Target, thioredoxin domain-containing protein 17 from Lymnaeoidea: MNMVRTISVHGYEALTKALSGIQGSVYILFSGSQDEYGVSWCPDCVKAEPVINKNLEKAPSDATFIHCHVGDRNYWKKQDNEFRKDPKFLVKCVPTLLKFGSPQRLEEEQLFKDDLIQMMFEED

Starting design, a nanobody numbered straight along its chain: EVQLVESGGGVVQPGGSLRLSCVASRIISLSSWMAWYRQTPGNQRDWLATISSRGRTVYADSVKGRFTVSRDNAKNTVYLQMNSLRPEDTALYYCRDMDYSYWGQGTLVTVSS

The two are predicted to dock like this:
């Protein structure tokens, strides 16, 4: 059983700090943050998360999976927020799963498809 | 700059077939994954199929078994073979460079008797 290292970060600063110390392949899921009841404001993120988690074992054995909670909905709606502006990420929507350092990404309803997620984890 | 140009749309009867083409400019030779989408009026674009640089394919359930995506990298072209067309397949069809989110202008497919 492949046991991919998983990390959860909250906000842009935490993400950039986490990235500075990681070796191997890095995959980042960008999701809307959870409210006080533990529920994300992003319904598609809620739907995508179990599908992604189910497929983590397909990722390379040296991979790190980072679940990045981007912030509340008001922050996310600002078109000049850090995740949208940073050329390393250029996140346009949530959920987004990207392979860090590569242009490849899956967005929104694509993250409901096991086969697409598996393809991203298995293709170099 | 990347330009994607779809072609091959038209009017076809239910049960018929069409082959769509998406020609990419030579500048986008770095693109690795390509996809097809379609859009009906008043709705967002629906993802249909993706093909990786190695030719691995994934399909939406609504078109699996009826549509086949393929690519010819020497011609910078991606194809969508659509068989057993139904009236609900009527839409504007787009190709997309999945790596950098470039879109074509679309080609219209109308399925009606």

Every structure and every effect on binding described here was computed by a structure prediction model; nobody has measured any of it in the laboratory.

### Design 1

The starting design serves as the first template. The change is R to E at position 54, in the binder's CDR2. R54 lies against the target's E123 and forms salt bridges with E123 and D124. How does this change rate as a modification to the nanobody's binding?

Harmful, most likely, and by a large margin in the prediction. The model finds no settled placement for E54, so there are no new contacts to read. The likely reason is charge: a positive side chain facing two acids becomes a negative one, and attraction turns into repulsion. The template stays as it was.

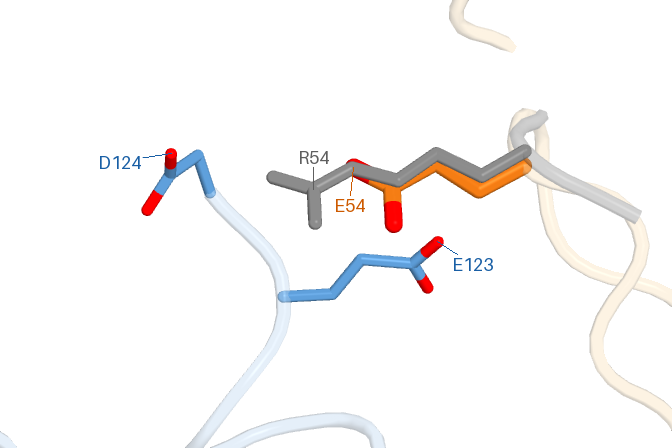
Close-up of R54E, with the old side chain in gray, the new one in orange and the target's E123 and D124 in blue. Each close-up shows one of several predicted models, with close polar atoms joined by dashes; the text goes by what most predictions agree on, which may be fewer bonds.

### Design 2

The change is S to E at position 101, in CDR3. S101 makes only slight contact with the target's K92. Is the result a stronger or a weaker binder than the template?

Neither; it is predicted to be about on par. E101 now rests against K92, an oppositely charged partner, but it also sits close to the target's E107, which is negative like itself. A gain at one and a cost at the other may roughly cancel. The template is kept.

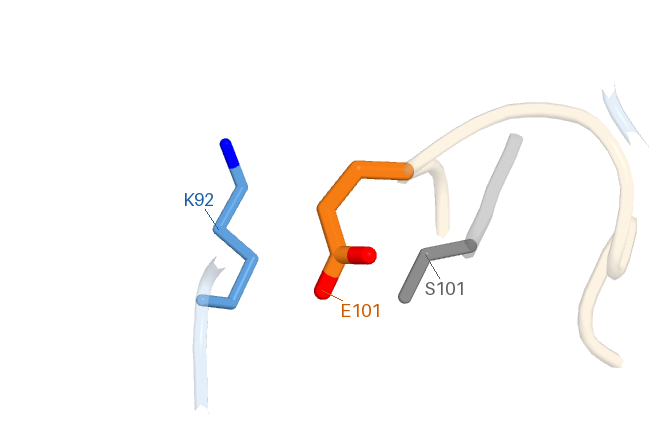
Close-up of S101E with the target's K92.

### Design 3

Two changes arrive together: S to F at position 29 in CDR1, and S to Y at position 52 in CDR2. S29 has no lasting contact with the target. S52 touches M119 and hydrogen-bonds to E123. With both introduced, what happens to binding?

Binding is predicted to decrease sharply. Neither new side chain gets a dependable position, so the contacts cannot explain the loss. Both changes put a large aromatic ring where a small serine was, and crowding is a fair suspicion, but nothing here separates one change from the other. The template stands.

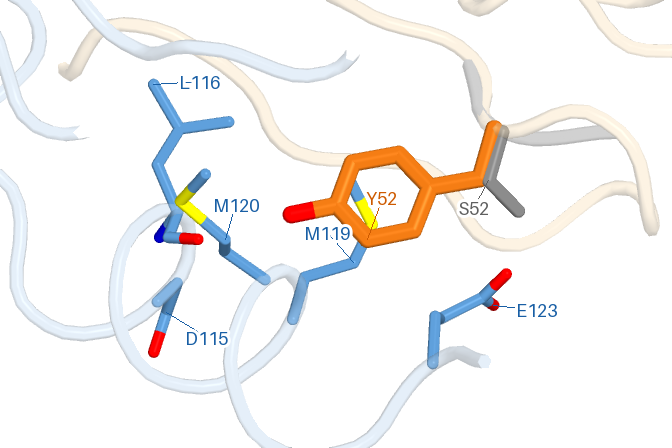
Close-up of S52Y, laid onto the earlier design's pose, with the target's D115, L116, M119, M120 and E123.

### Design 4

The change is W to F at position 33, in CDR1. W33 lies across the target's Q104, M119, M120 and E123. How would you characterise the impact on the bound state?

The bound state is predicted to be strongly stabilised, and this design becomes the template. F33 keeps Q104, M119 and E123 and gives up M120. Around it, the backbone of R54 gains a hydrogen bond to E123, the backbone of Y100 gains one to K92, and D99 reaches Q104, while D61 loses its salt bridge with K113. A smaller aromatic ring probably still suits the methionine while letting its neighbours settle closer.

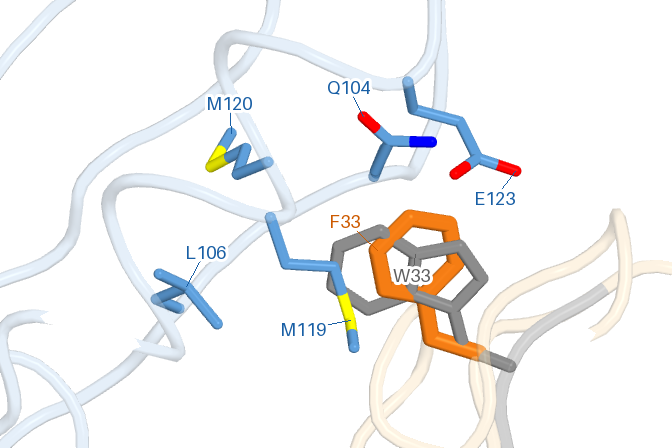
Close-up of W33F with the target's Q104, L106, M119, M120 and E123.

### Design 5

The change is S to A at position 31, also in CDR1. S31 has no lasting contact with the target. How does the change look for binding?

Poor: binding is predicted to deteriorate badly. A31 does not touch the target either, and elsewhere contacts are even gained, F33 with M120 and M98 with Q110. The contacts therefore do not explain the result. The serine may matter within the binder itself, but that is only a guess. The template is unchanged.

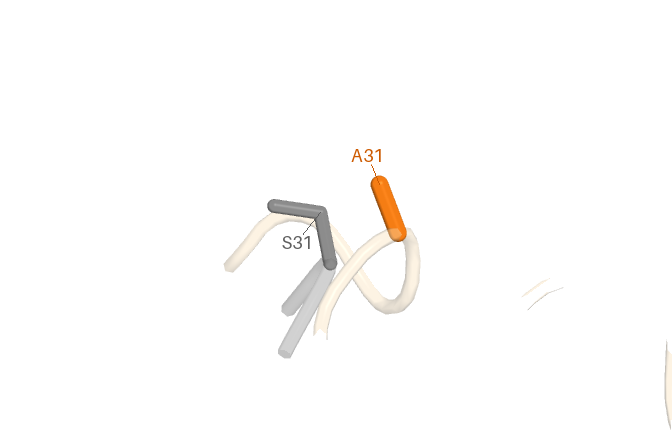
Close-up of S31A, where no target residue is near enough to be drawn.

### Design 6

Two changes come together: S to P at position 53 in CDR2, and R to H at position 96 in CDR3. S53 only grazes E123, while R96 holds a salt bridge with the target's E107. Do these changes reduce binding to the target?

No, they are predicted to increase it, and this design becomes the template. P53 still only grazes E123. H96 gives up the salt bridge and hydrogen-bonds to Q110 instead. Nearby, M98 now lies against Q110 and L116, though V58 loses L116. The greasy contact between M98 and L116 may help make up for the lost charge pair, but the two changes were never tried apart, so neither can claim the gain.

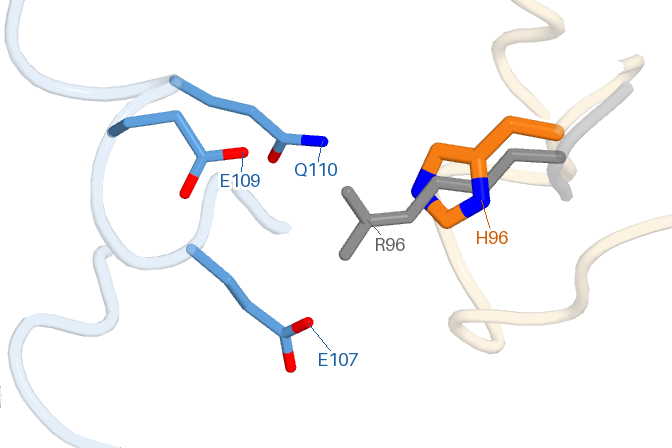
Close-up of R96H with the target's E107, E109 and Q110.

### Design 7

Two changes again: F to W at position 33, and S to R at position 52. F33 touches Q104, M119 and E123; S52 touches M119 and hydrogen-bonds to E123. How do they rate as a modification to binding?

Neutral, most likely. W33 keeps Q104 and M119, loses E123 and adds L106 and M120. R52 forms a salt bridge with E122 and lies against M119 and D124. In exchange, R54 shifts from E123 to D124 and loses its backbone hydrogen bond. The new charge pair may be offset by that disturbance. The template is kept.

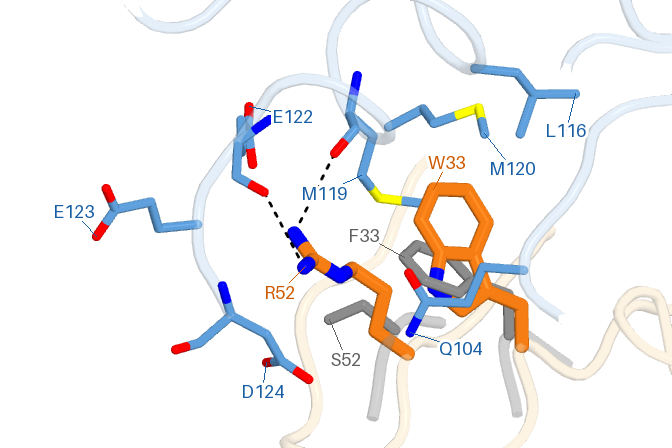
Close-up of F33W and S52R with the target's Q104, L116, M119, M120, E122, E123 and D124.

### Design 8

The change is R to N at position 54. In the current template, R54 touches E123, hydrogen-bonds to it through its own backbone, and reaches the backbone of E123 with its side chain. Is the new design stronger or weaker than the template?

Neither, by the prediction; the two are about level. N54 keeps the backbone hydrogen bond, makes another to E123 and still lies against it. An uncharged polar side chain seems to be tolerated here, where the negative glutamate of design 1 was not. The template remains.

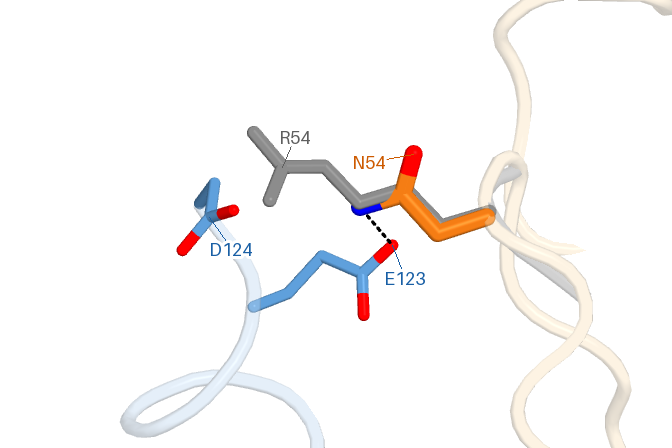
Close-up of R54N with the target's E123 and D124.

### Design 9

The change is S to D at position 52. S52 rests on M119 and hydrogen-bonds to E123. If it is introduced, what happens to binding?

Binding is expected to decrease, and by a lot. The model cannot settle D52 against the target, so no contacts can be compared. The plain suspicion is charge: a new acid is placed beside the target's own acidic stretch. The template stays.

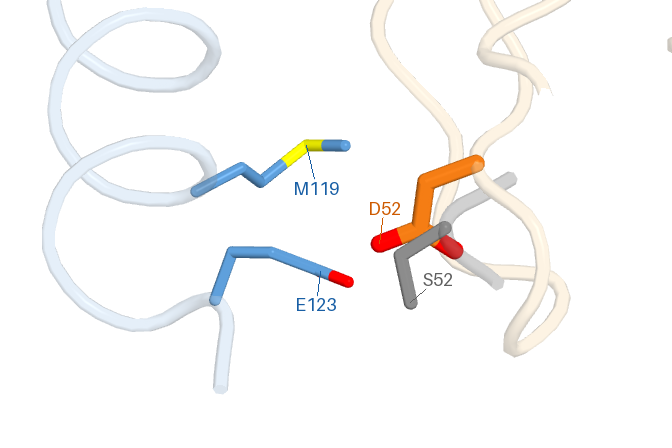
Close-up of S52D with the target's M119 and E123.

### Design 10

The change is F to Y at position 33. F33 touches Q104, M119 and E123. How would you characterise its impact on the bound state?

The bound state is predicted to be stabilised, and this design becomes the template. Y33 keeps Q104 and M119 but leaves E123. Its neighbours move along the acidic stretch: the hydrogen bond of S52, and both the backbone hydrogen bond and the packing of R54, pass from E123 to D124. The ring is kept and a polar hydroxyl is added, which may suit a site that mixes greasy and polar residues, though no contact listed for the tyrosine proves it.

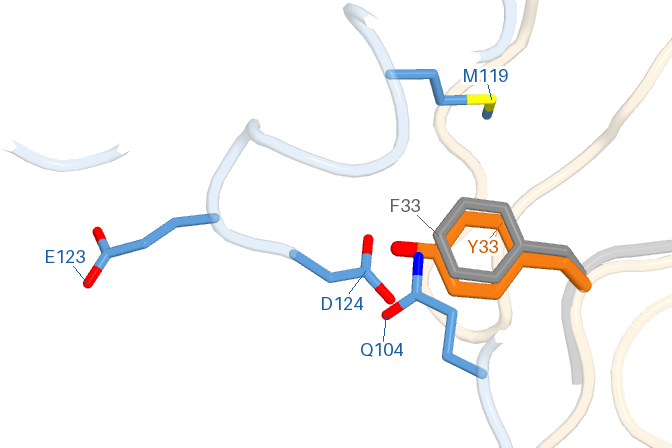
Close-up of F33Y with the target's Q104, M119, E123 and D124.

### Design 11

The change is P to Y at position 53. P53 only skims D124. How does it look for binding?

Poor; binding is predicted to deteriorate. Y53 finds no lasting hold on the target, and the damage shows at R56, which loses its hydrogen bond to the backbone of E123 as well as its packing and salt bridge with D124. The bulky ring probably disturbs this neighbouring arginine without earning anything itself. The template is unchanged.

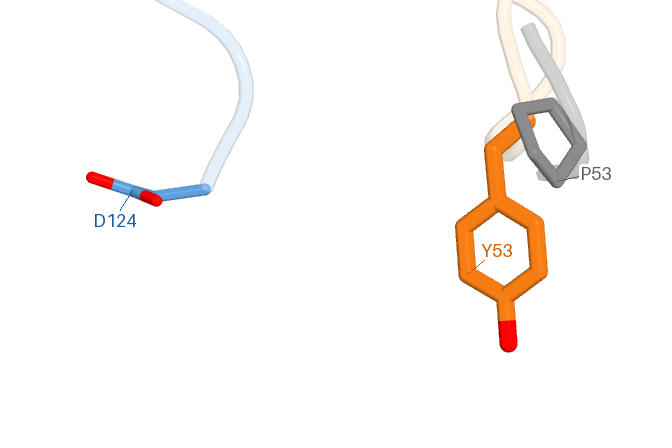
Close-up of P53Y with the target's D124.

### Design 12

Two changes: Y to H at position 33, and M to Q at position 98 in CDR3. Y33 touches Q104 and M119; M98 touches Q110 and L116. Do they reduce binding to the target?

Yes, they are predicted to reduce it. H33 hydrogen-bonds to Q104 and E123 but leaves M119. Q98 leaves Q110 and L116 for L106. S52 and R54 also lose their contacts with D124. Greasy contact with M119 and L116 is given up, and the new hydrogen bonds apparently do not repay it. Which change costs more cannot be told. The template stands.

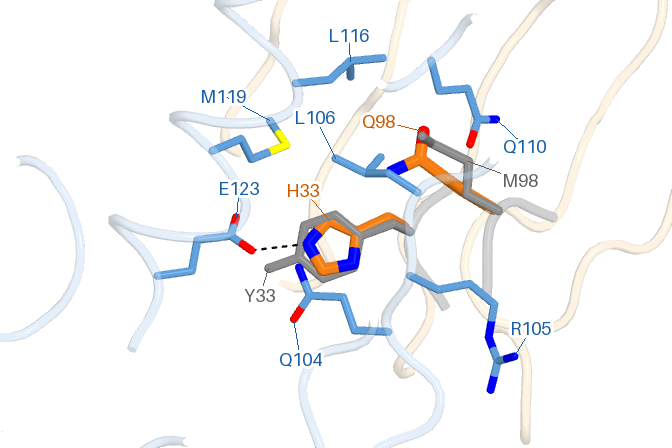
Close-up of Y33H and M98Q with the target's Q104, R105, L106, Q110, L116, M119 and E123.

### Design 13

The change is Y to L at position 33. Y33 lies against Q104 and M119. How does this rate as a modification to binding?

Harmful, most likely, and severely so. L33 still touches Q104 and M119, so greasiness alone is apparently not enough; the missing aromatic ring is the likely cause. Around it, S52 returns to E123 from D124, R54 loses its backbone hydrogen bond to D124 while gaining contact with E123, and R56 no longer bonds to the backbone of E123. The template is kept.

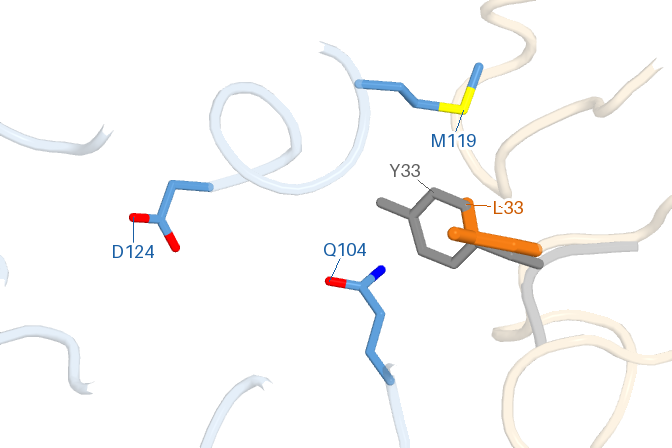
Close-up of Y33L with the target's Q104, M119 and D124.

### Design 14

Two changes: Y to W at position 33, and I to G at position 51 in CDR2. Y33 touches Q104 and M119, and I51 only brushes M119. Is this a stronger or a weaker binder than the template?

Weaker, by the prediction. W33 keeps Q104 and M119 and adds L106 and M120, while G51 touches nothing lasting. V58 gains L116, but S52 and R54 slip back from D124 to E123, and R56 loses the backbone of E123. More surface under the larger ring does not appear to compensate, though the glycine may share the blame. The template stays.

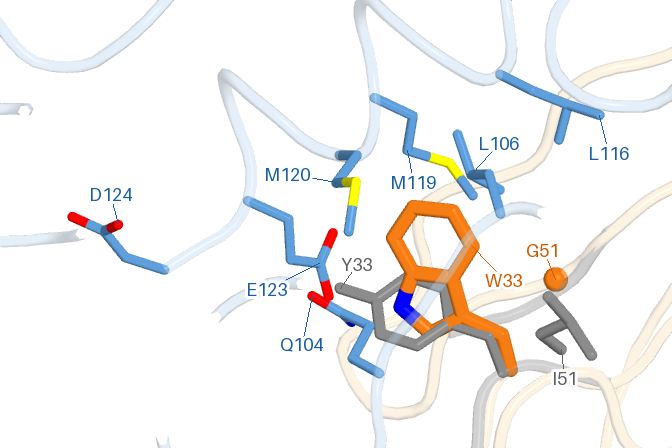
Close-up of Y33W and I51G with the target's Q104, L106, L116, M119, M120, E123 and D124.

### Design 15

The change is T to Q at position 50, at the start of CDR2. T50 rests on L116 and M119. With it introduced, what happens to binding?

Binding is predicted to drop steeply. Q50 gets no reliable placement. A longer, more polar side chain is probably a poor match for a spot facing leucine and methionine. The template remains.

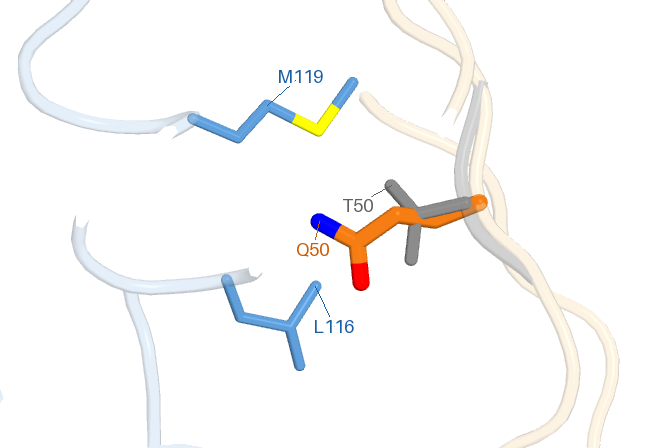
Close-up of T50Q, laid onto the earlier design's pose, with the target's L116 and M119.

### Design 16

Two changes: T to A at position 57 in CDR2, and H to F at position 96. T57 makes faint contact with M119, and H96 hydrogen-bonds to Q110. How would you characterise their impact on the bound state?

It is predicted to be essentially unaltered. A57 keeps the faint contact, while F96 only grazes Q110. R56 loses M119 and V58 loses D115. Why these losses cost so little is not clear from the contacts, but the hydrogen bond of H96 does not look indispensable. The template is kept.

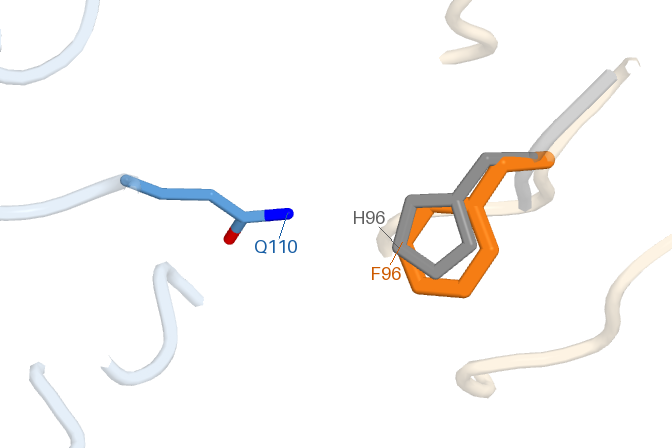
Close-up of H96F with the target's Q110.

### Design 17

The change is Y to S at position 33, where Y33 touches Q104 and M119. How does it look for binding?

Poor, with a large predicted loss. S33 is too small to keep either contact. S52 swaps D124 for E123, R54 loses its backbone hydrogen bond to D124, and R56 loses the backbone of E123. Removing the ring probably leaves the middle of the interface unfilled. The template stands.

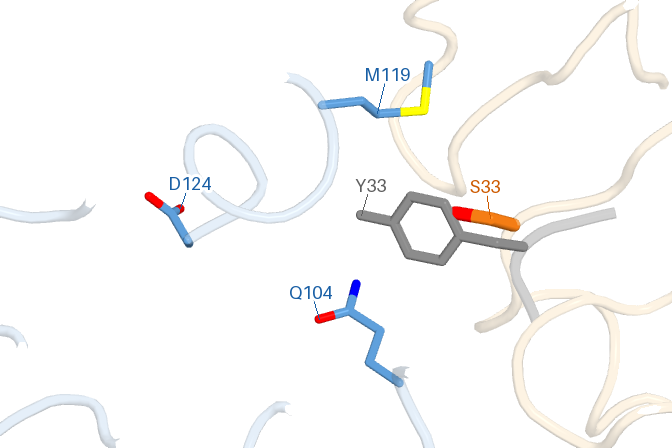
Close-up of Y33S with the target's Q104, M119 and D124.

### Design 18

The change is R to Y at position 56, in CDR2. R56 forms salt bridges with E122 and D124, hydrogen-bonds to the backbone of E123, and lies against M119 and D124. Does the change reduce binding?

Yes, and heavily, by the prediction. Y56 only skims M119 and D124. V58 also loses D115, and the backbone of D99 loses its hydrogen bond to R105. The likely reason is the lost positive charge, which tyrosine cannot replace among these acids. The template is unchanged.

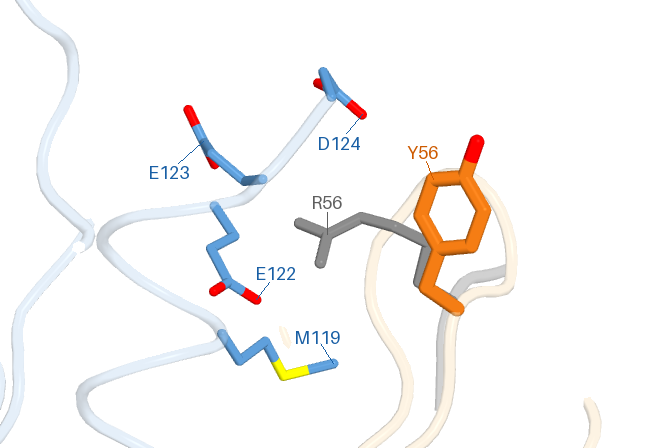
Close-up of R56Y with the target's M119, E122, E123 and D124.

### Design 19

The change is I to V at position 51. I51 lightly touches M119. How does it rate as a modification to binding?

Neutral, most likely. V51 keeps the same light touch. The two side chains are alike in character and close in size, so little change is unsurprising. The template stays.

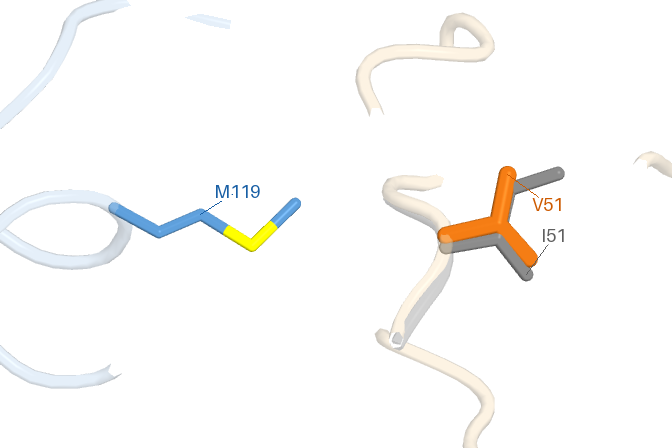
Close-up of I51V with the target's M119.

### The design that remains

The best design overall is design 10, which carries Y33, P53 and H96 and is predicted to bind far better than the starting design: EVQLVESGGGVVQPGGSLRLSCVASRIISLSSYMAWYRQTPGNQRDWLATISPRGRTVYADSVKGRFTVSRDNAKNTVYLQMNSLRPEDTALYYCHDMDYSYWGQGTLVTVSS

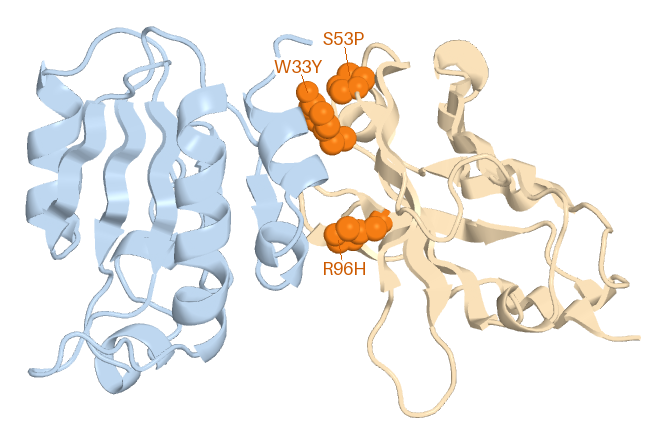
The whole final complex, target in pale blue and binder in pale orange, with the side chains that differ from the start as orange spheres.

### What this target wants from a binder

The predictions favor a binder that meets two neighbouring features: a greasy patch around L116 and M119, and the acidic stretch E122, E123 and D124.

Position 33 faces M119 and Q104 and wants an aromatic ring of middling size. Tyrosine does best, phenylalanine next. Leucine and serine are predicted to fail badly; tryptophan and histidine never beat the template, though each was retried only alongside another change.

Position 56 wants its arginine, which pairs with the acids. Position 54 accepts arginine or asparagine but not glutamate. At position 52, a small serine serves well and aspartate is predicted to be very costly; arginine came out level, but only together with a change at 33. New negative charge facing the acidic stretch is the clearest thing to avoid.

Position 50 favors a compact threonine over glutamine against L116 and M119, and M98 looks useful on L116, though its replacement was never tested alone. Position 53 is better with proline than with tyrosine. Position 96 is more forgiving, and isoleucine and valine look interchangeable at 51. Position 31 is a caution: its serine touches nothing on the target, yet losing it is predicted to be costly.